Mutating a nanobody against a Paenibacillus SEC-C domain-containing protein

The binder covered a patch of helices and neighbouring loops on its target, a SEC-C domain-containing protein from Paenibacillus. Every structure and outcome here is a model's prediction, not an experimental result.

Target sequence: MIKNTKVGRNDPCPCGSGLKYKKCCLSKDEASRALQAQAQVSAAPASISFENEQLYIAVPETIEEMYASIDRIAWSQPPYGSLAKELVPHLADRFTWDEINATVLIWFAYSRENAPIVPKPGVVFAALEYSLSLLTGRQDVTKAEVAKRYEVSAGSVSKRIGELAPFVDRAIEALNGEH

Starting nanobody: DVQLVESGGGLVQAGGSLRVSCAASGRTLSILAVGWFRQAPGKEREFVAAISWYDGSTYYADSVKGRFTISRDSAKNTVYLQMNSLKPEDTAVYYCAASTNLLIPRVSGAGEYDYWGQGTQVTVSS

Folding the sequences together gives this model.
């Protein structure tokens, strides 16, 4: 297998959709590579250097730890924390705790900066799950699918996805180490 | 985007205490973690302590654990490092740093921090 074969942005997508790569899989492939690069950061070797300690942020590993973590967050409005707790069970059987934690972080950053009005929690749930699919490279998740899952309109989900996009981009950039 | 200004450094006798402060301004809502690092002459910059902005978790290098306390006053966008039981080996320039990275895997890694202050000198005499 040739490992150095690159797909150009305007080439046919390797998934076989018939679309250009940039219009099909590029953003999800970039998100997947970024998340995989961070996931390859295993437990730090604690004894290698006395001068350079390796300390990692602890990620909740159970639903109880995740709820406790959410409770410690300084939410700008109390309903945002309650909404995060409501979201977690929707994700817990399909996503890893690292992925769920990233989603909670995105919701925290977005809500702190934008103070969103959330008349239908399902719109935020759908938009956050779609955004998580971008971070994890899950290519079978569509706006229509998440809108159906949470019983909301695809149009409302699209609008919220657009509002989340800068925060998702920051998460992807952080995973890529592009600073 | 984010500006950090340290203050509170100075000369203190061994066994004494000192508190340094890091005042953040600019786009402070984007900050997700603040860390303290220090650099003694001829040595590499080393991690001291950090605080997560989103859940308040604190992290300490082994060399300062039990002696130093990091804390935050979110109303003033200020982070403090209370340094007790100071030793001559604590002598260094202390830098605060802020990260806007949503997914910080290694809080002790200087490369995870996007913004840096100019530093404040702490000198511990024997």
């Amino acid at each position: 297998m040739i490992k150095n074969t690159k797909v150009g942005r305007n080439d046919p997508c390797p998934c076989g959709s018939g679309l250009k790569y940039k219009k099909c899989c590029l953003s999800k492939d970039e998100a997947s590579r970024a998340l995989q690069a961070q996931a390859q950061v295993s437990a730090a070797p604690a004894s290698i250097s006395f001068e350079n300690e390796q300390l990692y942020i602890a990620v909740p590993e159970t639903i109880e730890e995740m709820y406790a973590s959410i409770d410690r967050i300084a939410w700008s409005q109390p309903p945002y924390g309650s909404l995060a707790k409501e979201l977690v069970p929707h994700l817990a059987d399909r996503f890893t705790w690292d992925e769920i934690n990233a989603t909670v972080l995105i919701w925290f950053a977005y809500s702190r900066e934008n103070a969103p009005i959330v008349p239908k929690p399902g719109v935020v749930f759908a938009a956050l799950e779609y955004s998580l699919s971008l971070l994890t490279g899950r290519q079978d998740v569509t706006k229509a699918e998440v809108a159906k899952r949470y019983e909301v309109s695809a149009g409302s989900v699209s609008k919220r996805i657009g509002e989340l996009a800068p925060f998702v981009d920051r998460a992807i950039e952080a995973l890529n180490g592009e600073h | 985007d984010v500006q950090l200004v340290e203050s509170g450094g100075g000369l203190v006798q061994a066994g004494g205490s000192l508190r340094v402060s890091c005042a953040a301004s600019g786009r402070t809502l984007s900050i997700l973690a603040v860390g303290w690092f220090r650099q003694a002459p001829g040595k590499e910059r080393e991690f001291v302590a950090a605080i997560s902005w989103y859940d308040g978790s604190t992290y300490y290098a082994d060399s300062v654990k039990g002696r130093f306390t990091i804390s935050r006053d979110s109303a003033k966008n200020t982070v403090y490092l209370q340094m007790n039981s100071l030793k001559p080996e604590d002598t260094a320039v202390y830098y605060c740093a802020a990260s806007t990275n949503l997914l910080i895997p290694r809080v002790s890694g200087a490369g995870e921090y996007d913004y840096w202050g100019q530093g404040t000198q702490v000198t511990v005499s024997s």

Residues are numbered sequentially along each chain, not by an antibody scheme. Each trial mutated the incumbent, the best design so far, and was compared with it.

Trial 1. Aspartate 55 to glutamate in CDR2 was paired with leucine 103 to isoleucine in CDR3. The aspartate had formed a salt bridge with target Arg72, and the leucine had packed against target Ala102, Ala171 and Leu175. The pair was predicted to make the binder far less potent, and the starting design stayed. No reliable pose emerged, so contacts could not explain the loss.

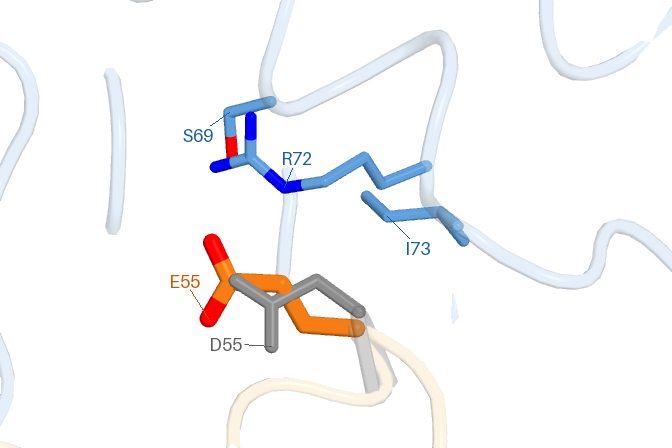
Aspartate 55 to glutamate, overlaid on the earlier pose near target Ser69, Arg72 and Ile73, with the old side chain gray, the new one orange and target residues blue. In every panel, a dashed line is a polar contact in that particular model; the text goes by what most predictions agree on, which may be fewer bonds.

Trial 2. Tyrosine 54 to leucine came with glycine 109 to arginine. The tyrosine had lain against target Ile73, Leu105 and Phe108 and hydrogen-bonded to Asn101 and the Ala74 backbone; the glycine had no steady partner. Carrying both, the binder was predicted to bind better and became the incumbent. Leucine kept the packing and backbone bond, while the arginine found no lasting contact. The pose shifted, bringing binder Leu103 against target Ala174 and breaking the Arg72 salt bridge. An aliphatic side chain may have suited this hydrophobic patch better, although neither mutation was tested alone.

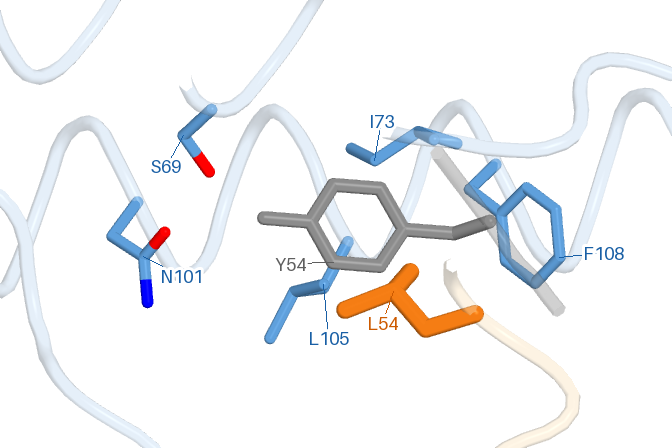
Tyrosine 54 to leucine, with target Ile73, Asn101, Leu105 and Phe108.

Trial 3. Leucine 102 to phenylalanine was combined with arginine 106 to valine, at positions that had touched target Ala171 and Tyr56, respectively. Predicted affinity stayed about where it was, and the incumbent remained. The ring additionally reached target Ile106, Ala109, Phe167 and Arg170, and valine met Gln54 and Tyr56. Broader contact did not by itself make a better design.

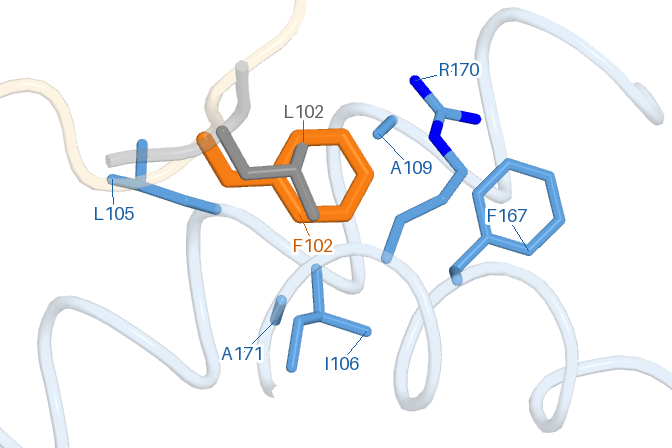
Leucine 102 to phenylalanine, with target Ile106, Ala109, Phe167, Arg170 and Ala171.

Trial 4. Leucine 54 to tyrosine accompanied glutamate 112 to aspartate. The leucine had rested on target Ile73, Leu105 and Phe108; the glutamate had no regular partner. The variant was predicted to destabilize binding and was dropped. Tyrosine made the same contacts, aspartate grazed target His179, and binder Leu103 left target Ala174. This mirrored trial 2, strengthening the inference that leucine fitted here better than tyrosine.

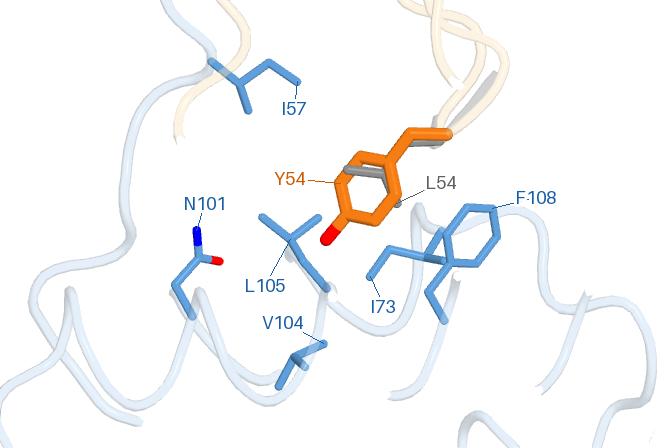
Leucine 54 to tyrosine, with target Ile73, Asn101, Leu105 and Phe108.

Trial 5. The mutations were isoleucine 31 to leucine, aspartate 55 to glutamate and arginine 106 to leucine. The old residues had, respectively, hydrogen-bonded through the backbone to target Arg112, packed on Arg72 and packed on Tyr56. Against the incumbent, the set sharply lowered predicted affinity and was discarded. Again there was no trustworthy pose to interpret. Glutamate 55, shared with trial 1, was a suspect but never isolated.

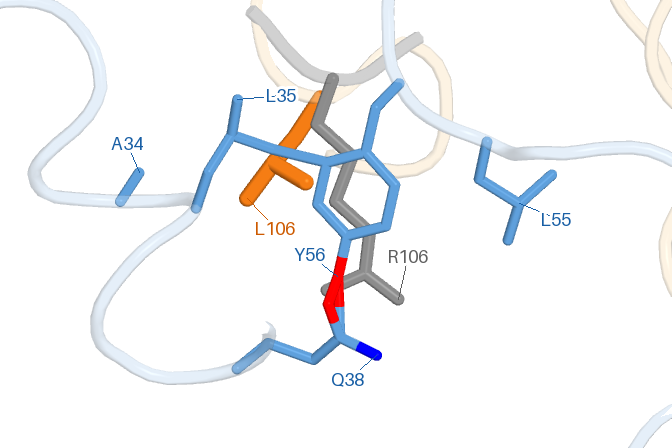
Arginine 106 to leucine, overlaid on the earlier pose near target Leu55 and Tyr56.

Trial 6. Leucine 32 to phenylalanine in CDR1 joined proline 105 to arginine and serine 108 to glycine in CDR3. The leucine had touched target Phe108, the proline had brushed Leu55 and Ile57, and the serine had packed on Leu55. Together they were predicted to make the binder far more potent, giving a new incumbent. Phenylalanine spread across target Phe108, Ala109 and Arg112, while glycine only skimmed Leu55. Arginine packed on target Tyr56 and Val59, bonded backbone to backbone with Ile57 and formed a salt bridge with Asp98. Binder Asp55 also regained its bridge to target Arg72. Fuller packing and charge pairing probably helped, but the credit belonged to the set.

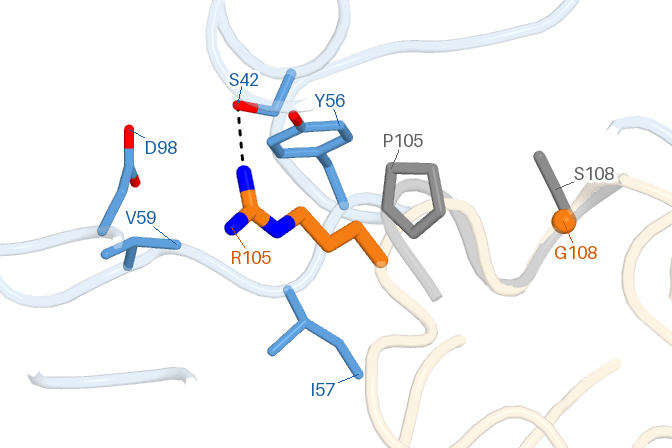
Proline 105 to arginine and serine 108 to glycine, with target Tyr56, Ile57, Val59 and Asp98.

Trial 7. Serine 30 to histidine was paired with isoleucine 104 to proline. The serine had lightly touched target Arg112 and Glu113, and the isoleucine had grazed Ile57. Carrying these, the binder was predicted to bind far worse, so the incumbent stayed. Histidine met target Arg170 and proline packed on Ile57, but the pose moved and binder Ile31 and Phe32 lost hold of target Arg112. Either a bulkier CDR1 or a stiffer CDR3 could have displaced the binder.

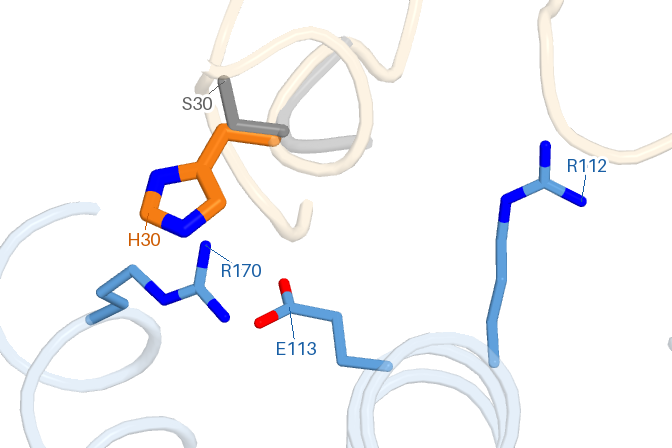
Serine 30 to histidine, with target Arg112, Glu113 and Arg170.

Trial 8. Leucine 103 to tryptophan came with valine 107 to isoleucine. The leucine had sat among target Ala102, Leu105, Ala171 and Leu175; the valine had packed on Leu55 and Ile57 and bonded to the Leu55 backbone. Predicted affinity fell steeply, and neither was kept. Isoleucine preserved valine's contacts. Tryptophan left target Leu105, reached Leu135 and Ala174 and hydrogen-bonded to the Ala171 backbone, while binder Phe32 lost target Ala109 and Arg112. The large ring may have propped the surfaces apart.

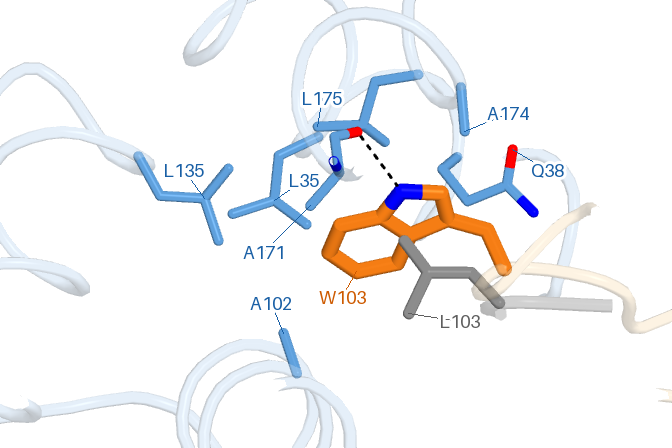
Leucine 103 to tryptophan, with target Ala102, Leu135, Ala171, Ala174 and Leu175.

Trial 9. Arginine 105 to alanine accompanied valine 107 to histidine. Both old residues had held the target loop around Leu55 and Ile57, and the arginine had also paired with Asp98. The variant was modelled as strongly destabilizing for binding and was set aside. Alanine kept the Ile57 backbone bond but lost Val59 and the salt bridge; histidine lost Leu55 altogether, and the pose shifted. A loosened grip on this loop was the likely cause.

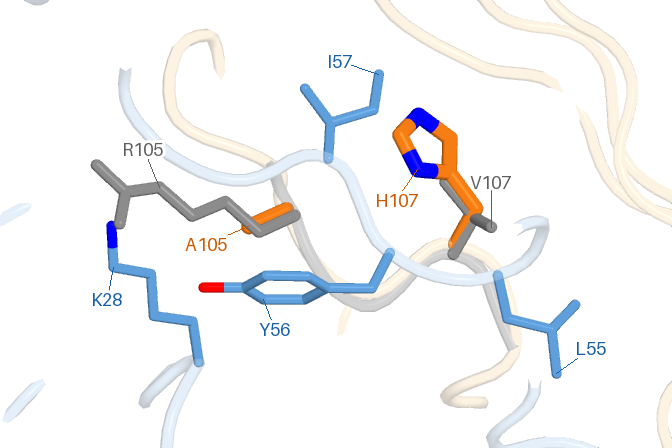
Arginine 105 to alanine and valine 107 to histidine, with target Leu55, Tyr56 and Ile57.

Trial 10. Phenylalanine 32 to glycine was combined with glycine 111 to isoleucine. The ring had covered target Phe108, Ala109 and Arg112; the glycine had no consistent contact. Relative to the incumbent, the pair greatly lowered predicted affinity and was dropped. Position 32 lost steady contact, isoleucine merely brushed target His179, and binder Leu54 and Leu102 came away from target Ile73 and Leu105, respectively. Removing the side chain probably left a gap that unsettled nearby packing.

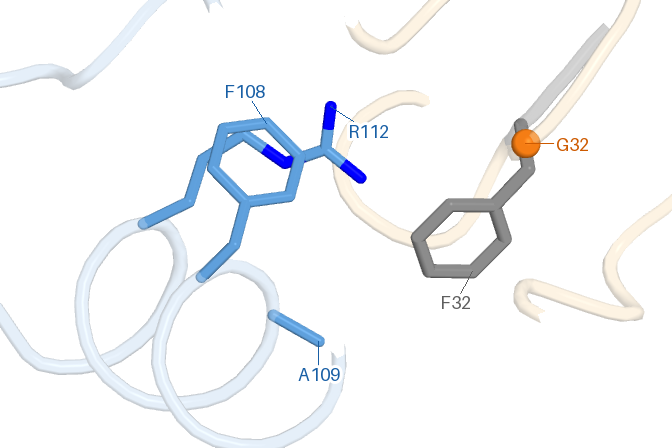
Phenylalanine 32 to glycine, with target Phe108, Ala109 and Arg112.

Trial 11. Tyrosine 59 to serine came with arginine 106 to leucine, where the old side chains had packed on target Leu55 and Tyr56, respectively. The pair was predicted to leave the binder much less potent, and the incumbent stood. Serine still touched Leu55, but leucine only grazed Leu55 and Tyr56. Thinner coverage of the loop may have mattered, although valine's tolerance in trial 3 suggested that arginine 106 was not essential.

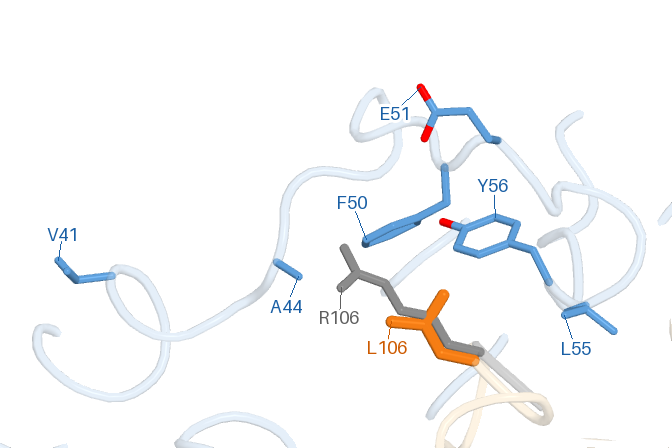
Arginine 106 to leucine, with target Phe50, Glu51, Leu55 and Tyr56.

Trial 12. Phenylalanine 32 to leucine was paired with leucine 54 to glycine. Both old residues had touched target Phe108, the former also Ala109 and Arg112, the latter Ile73, Leu105 and the Ala74 backbone. Carrying these, the binder was predicted to bind much like the incumbent, which stayed. Leucine kept only Phe108, glycine made faint contact, and the bridge to target Arg72 broke. However, binder Trp53 took over the Ala74 backbone bond and packed on Phe108, perhaps compensating.

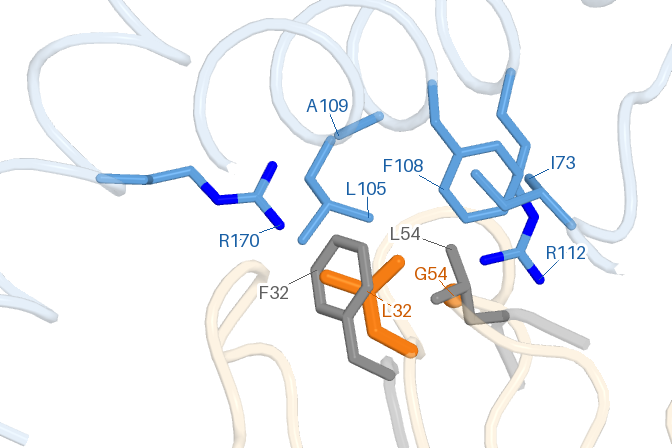
Leucine 54 to glycine and phenylalanine 32 to leucine, with target Ile73, Leu105, Phe108, Ala109 and Arg112.

Trial 13. Tyrosine 59 to leucine accompanied leucine 102 to phenylalanine, at positions that had packed on target Leu55 and Leu105, respectively. Computed affinity dropped a long way, and both were discarded. Leucine added target Gln54, and phenylalanine spread widely as in trial 3. But the pose shifted, binder Arg105 lost target Asp98, and binder Arg72 approached the like-charged target Arg112. Since the phenylalanine had been tolerated earlier, losing the tyrosine or the changed context seemed more likely responsible.

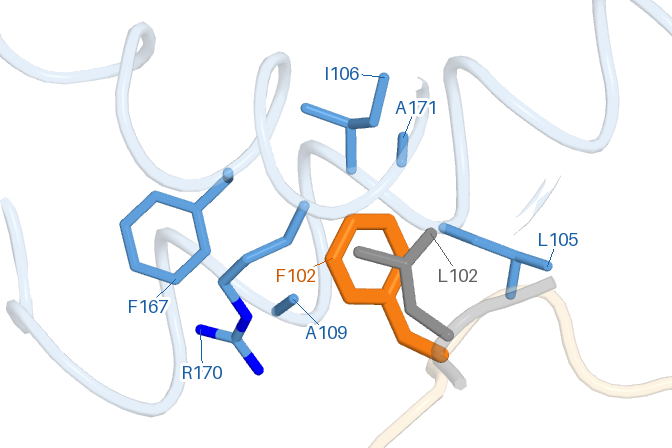
Leucine 102 to phenylalanine, with target Leu105, Ile106, Ala109, Phe167 and Arg170.

Trial 14. The mutations were phenylalanine 32 to tyrosine, tyrosine 59 to isoleucine and valine 107 to phenylalanine. The first position had covered target Phe108, Ala109 and Arg112, and the others had both packed on Leu55. The variant was predicted to weaken binding and was not kept. The new tyrosine traded target Arg112 for a hydrogen bond to Arg170, and isoleucine added Ile57. Phenylalanine 107 kept its backbone bond but stopped packing on Leu55, possibly being too bulky there.

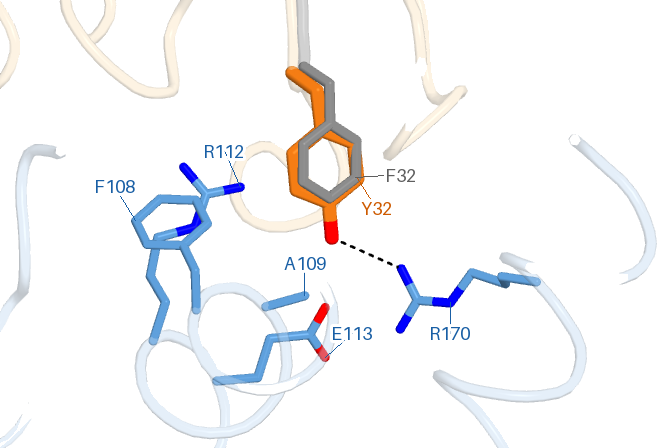
Phenylalanine 32 to tyrosine, with target Phe108, Ala109, Arg112 and Arg170.

Trial 15. Asparagine 101 to glutamate came with isoleucine 104 to leucine. The old residues had only brushed target Ala174 and Ile57, respectively. The pair kept predicted affinity near the incumbent's level and was not adopted. Glutamate formed a salt bridge with target Arg9 and leucine packed on Ile57, but the pose moved and binder Phe32 left target Arg112. Gains and losses may have cancelled.

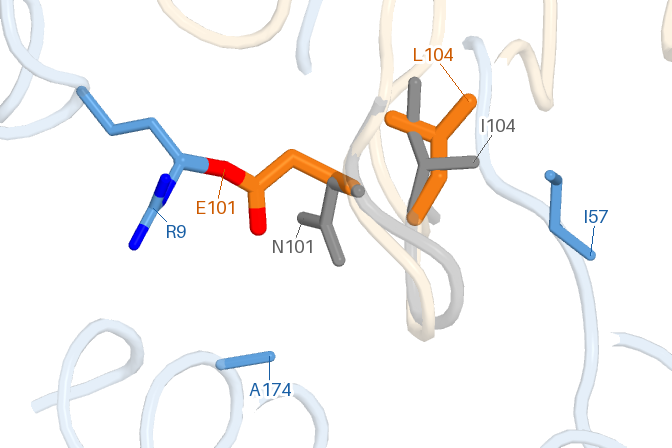
Asparagine 101 to glutamate and isoleucine 104 to leucine, with target Arg9, Ile57 and Ala174.

Trial 16. Leucine 54 to isoleucine was combined with isoleucine 104 to leucine. The former had packed on target Ile73, Leu105 and Phe108 and bonded to the Ala74 backbone; the latter had grazed Ile57. The pair was predicted to make the binder more potent and became the incumbent. Position 54 kept its contacts, the new leucine settled against target Ile57, and binder Leu102 gained target Ile106 and Ala109. Reshaping these hydrophobic side chains probably tightened the fit, though their separate shares remained unknown.

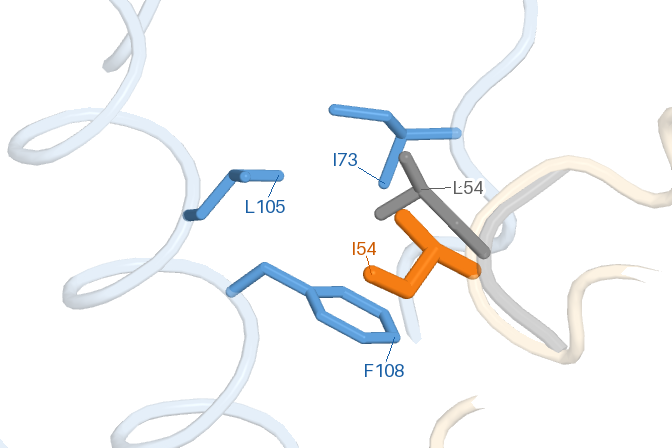
Leucine 54 to isoleucine, with target Ile73, Leu105 and Phe108.

The best design was that of trial 16, carrying Phe32, Ile54, Leu104, Arg105, Gly108 and Arg109. Its interface was confidently modelled, and it was predicted to bind far better than the start.

Final nanobody: DVQLVESGGGLVQAGGSLRVSCAASGRTLSIFAVGWFRQAPGKEREFVAAISWIDGSTYYADSVKGRFTISRDSAKNTVYLQMNSLKPEDTAVYYCAASTNLLLRRVGRAGEYDYWGQGTQVTVSS

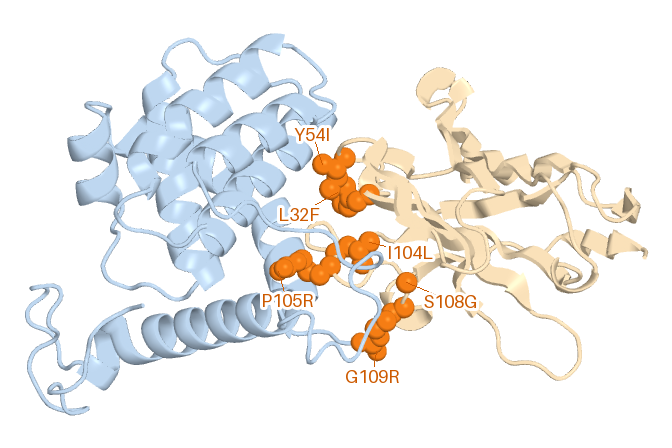
The final complex, with the target pale blue, the binder pale orange and side chains differing from the start as orange spheres.

The predictions favored hydrophobic packing on the target's helices: binder Phe32 over Phe108, Ala109 and Arg112, an aliphatic residue at binder position 54 against Ile73, Leu105 and Phe108, and binder Leu102 and Leu103 around Leu105, Ala171 and Leu175. Along the target loop from Leu55 to Val59, they favored binder Tyr59 and Leu104, backbone hydrogen bonds from binder Arg105 and Val107, and the arginine's positive charge beside target Asp98.

Although always tested alongside other mutations, the binder changes to avoid appeared to be glycine at 32, glutamate at 55, isoleucine or tryptophan at 103, leucine at 106, and replacement of Tyr59, Arg105 or Val107. Overall, the predictions favored side chains that filled these patches while preserving the contacts around them.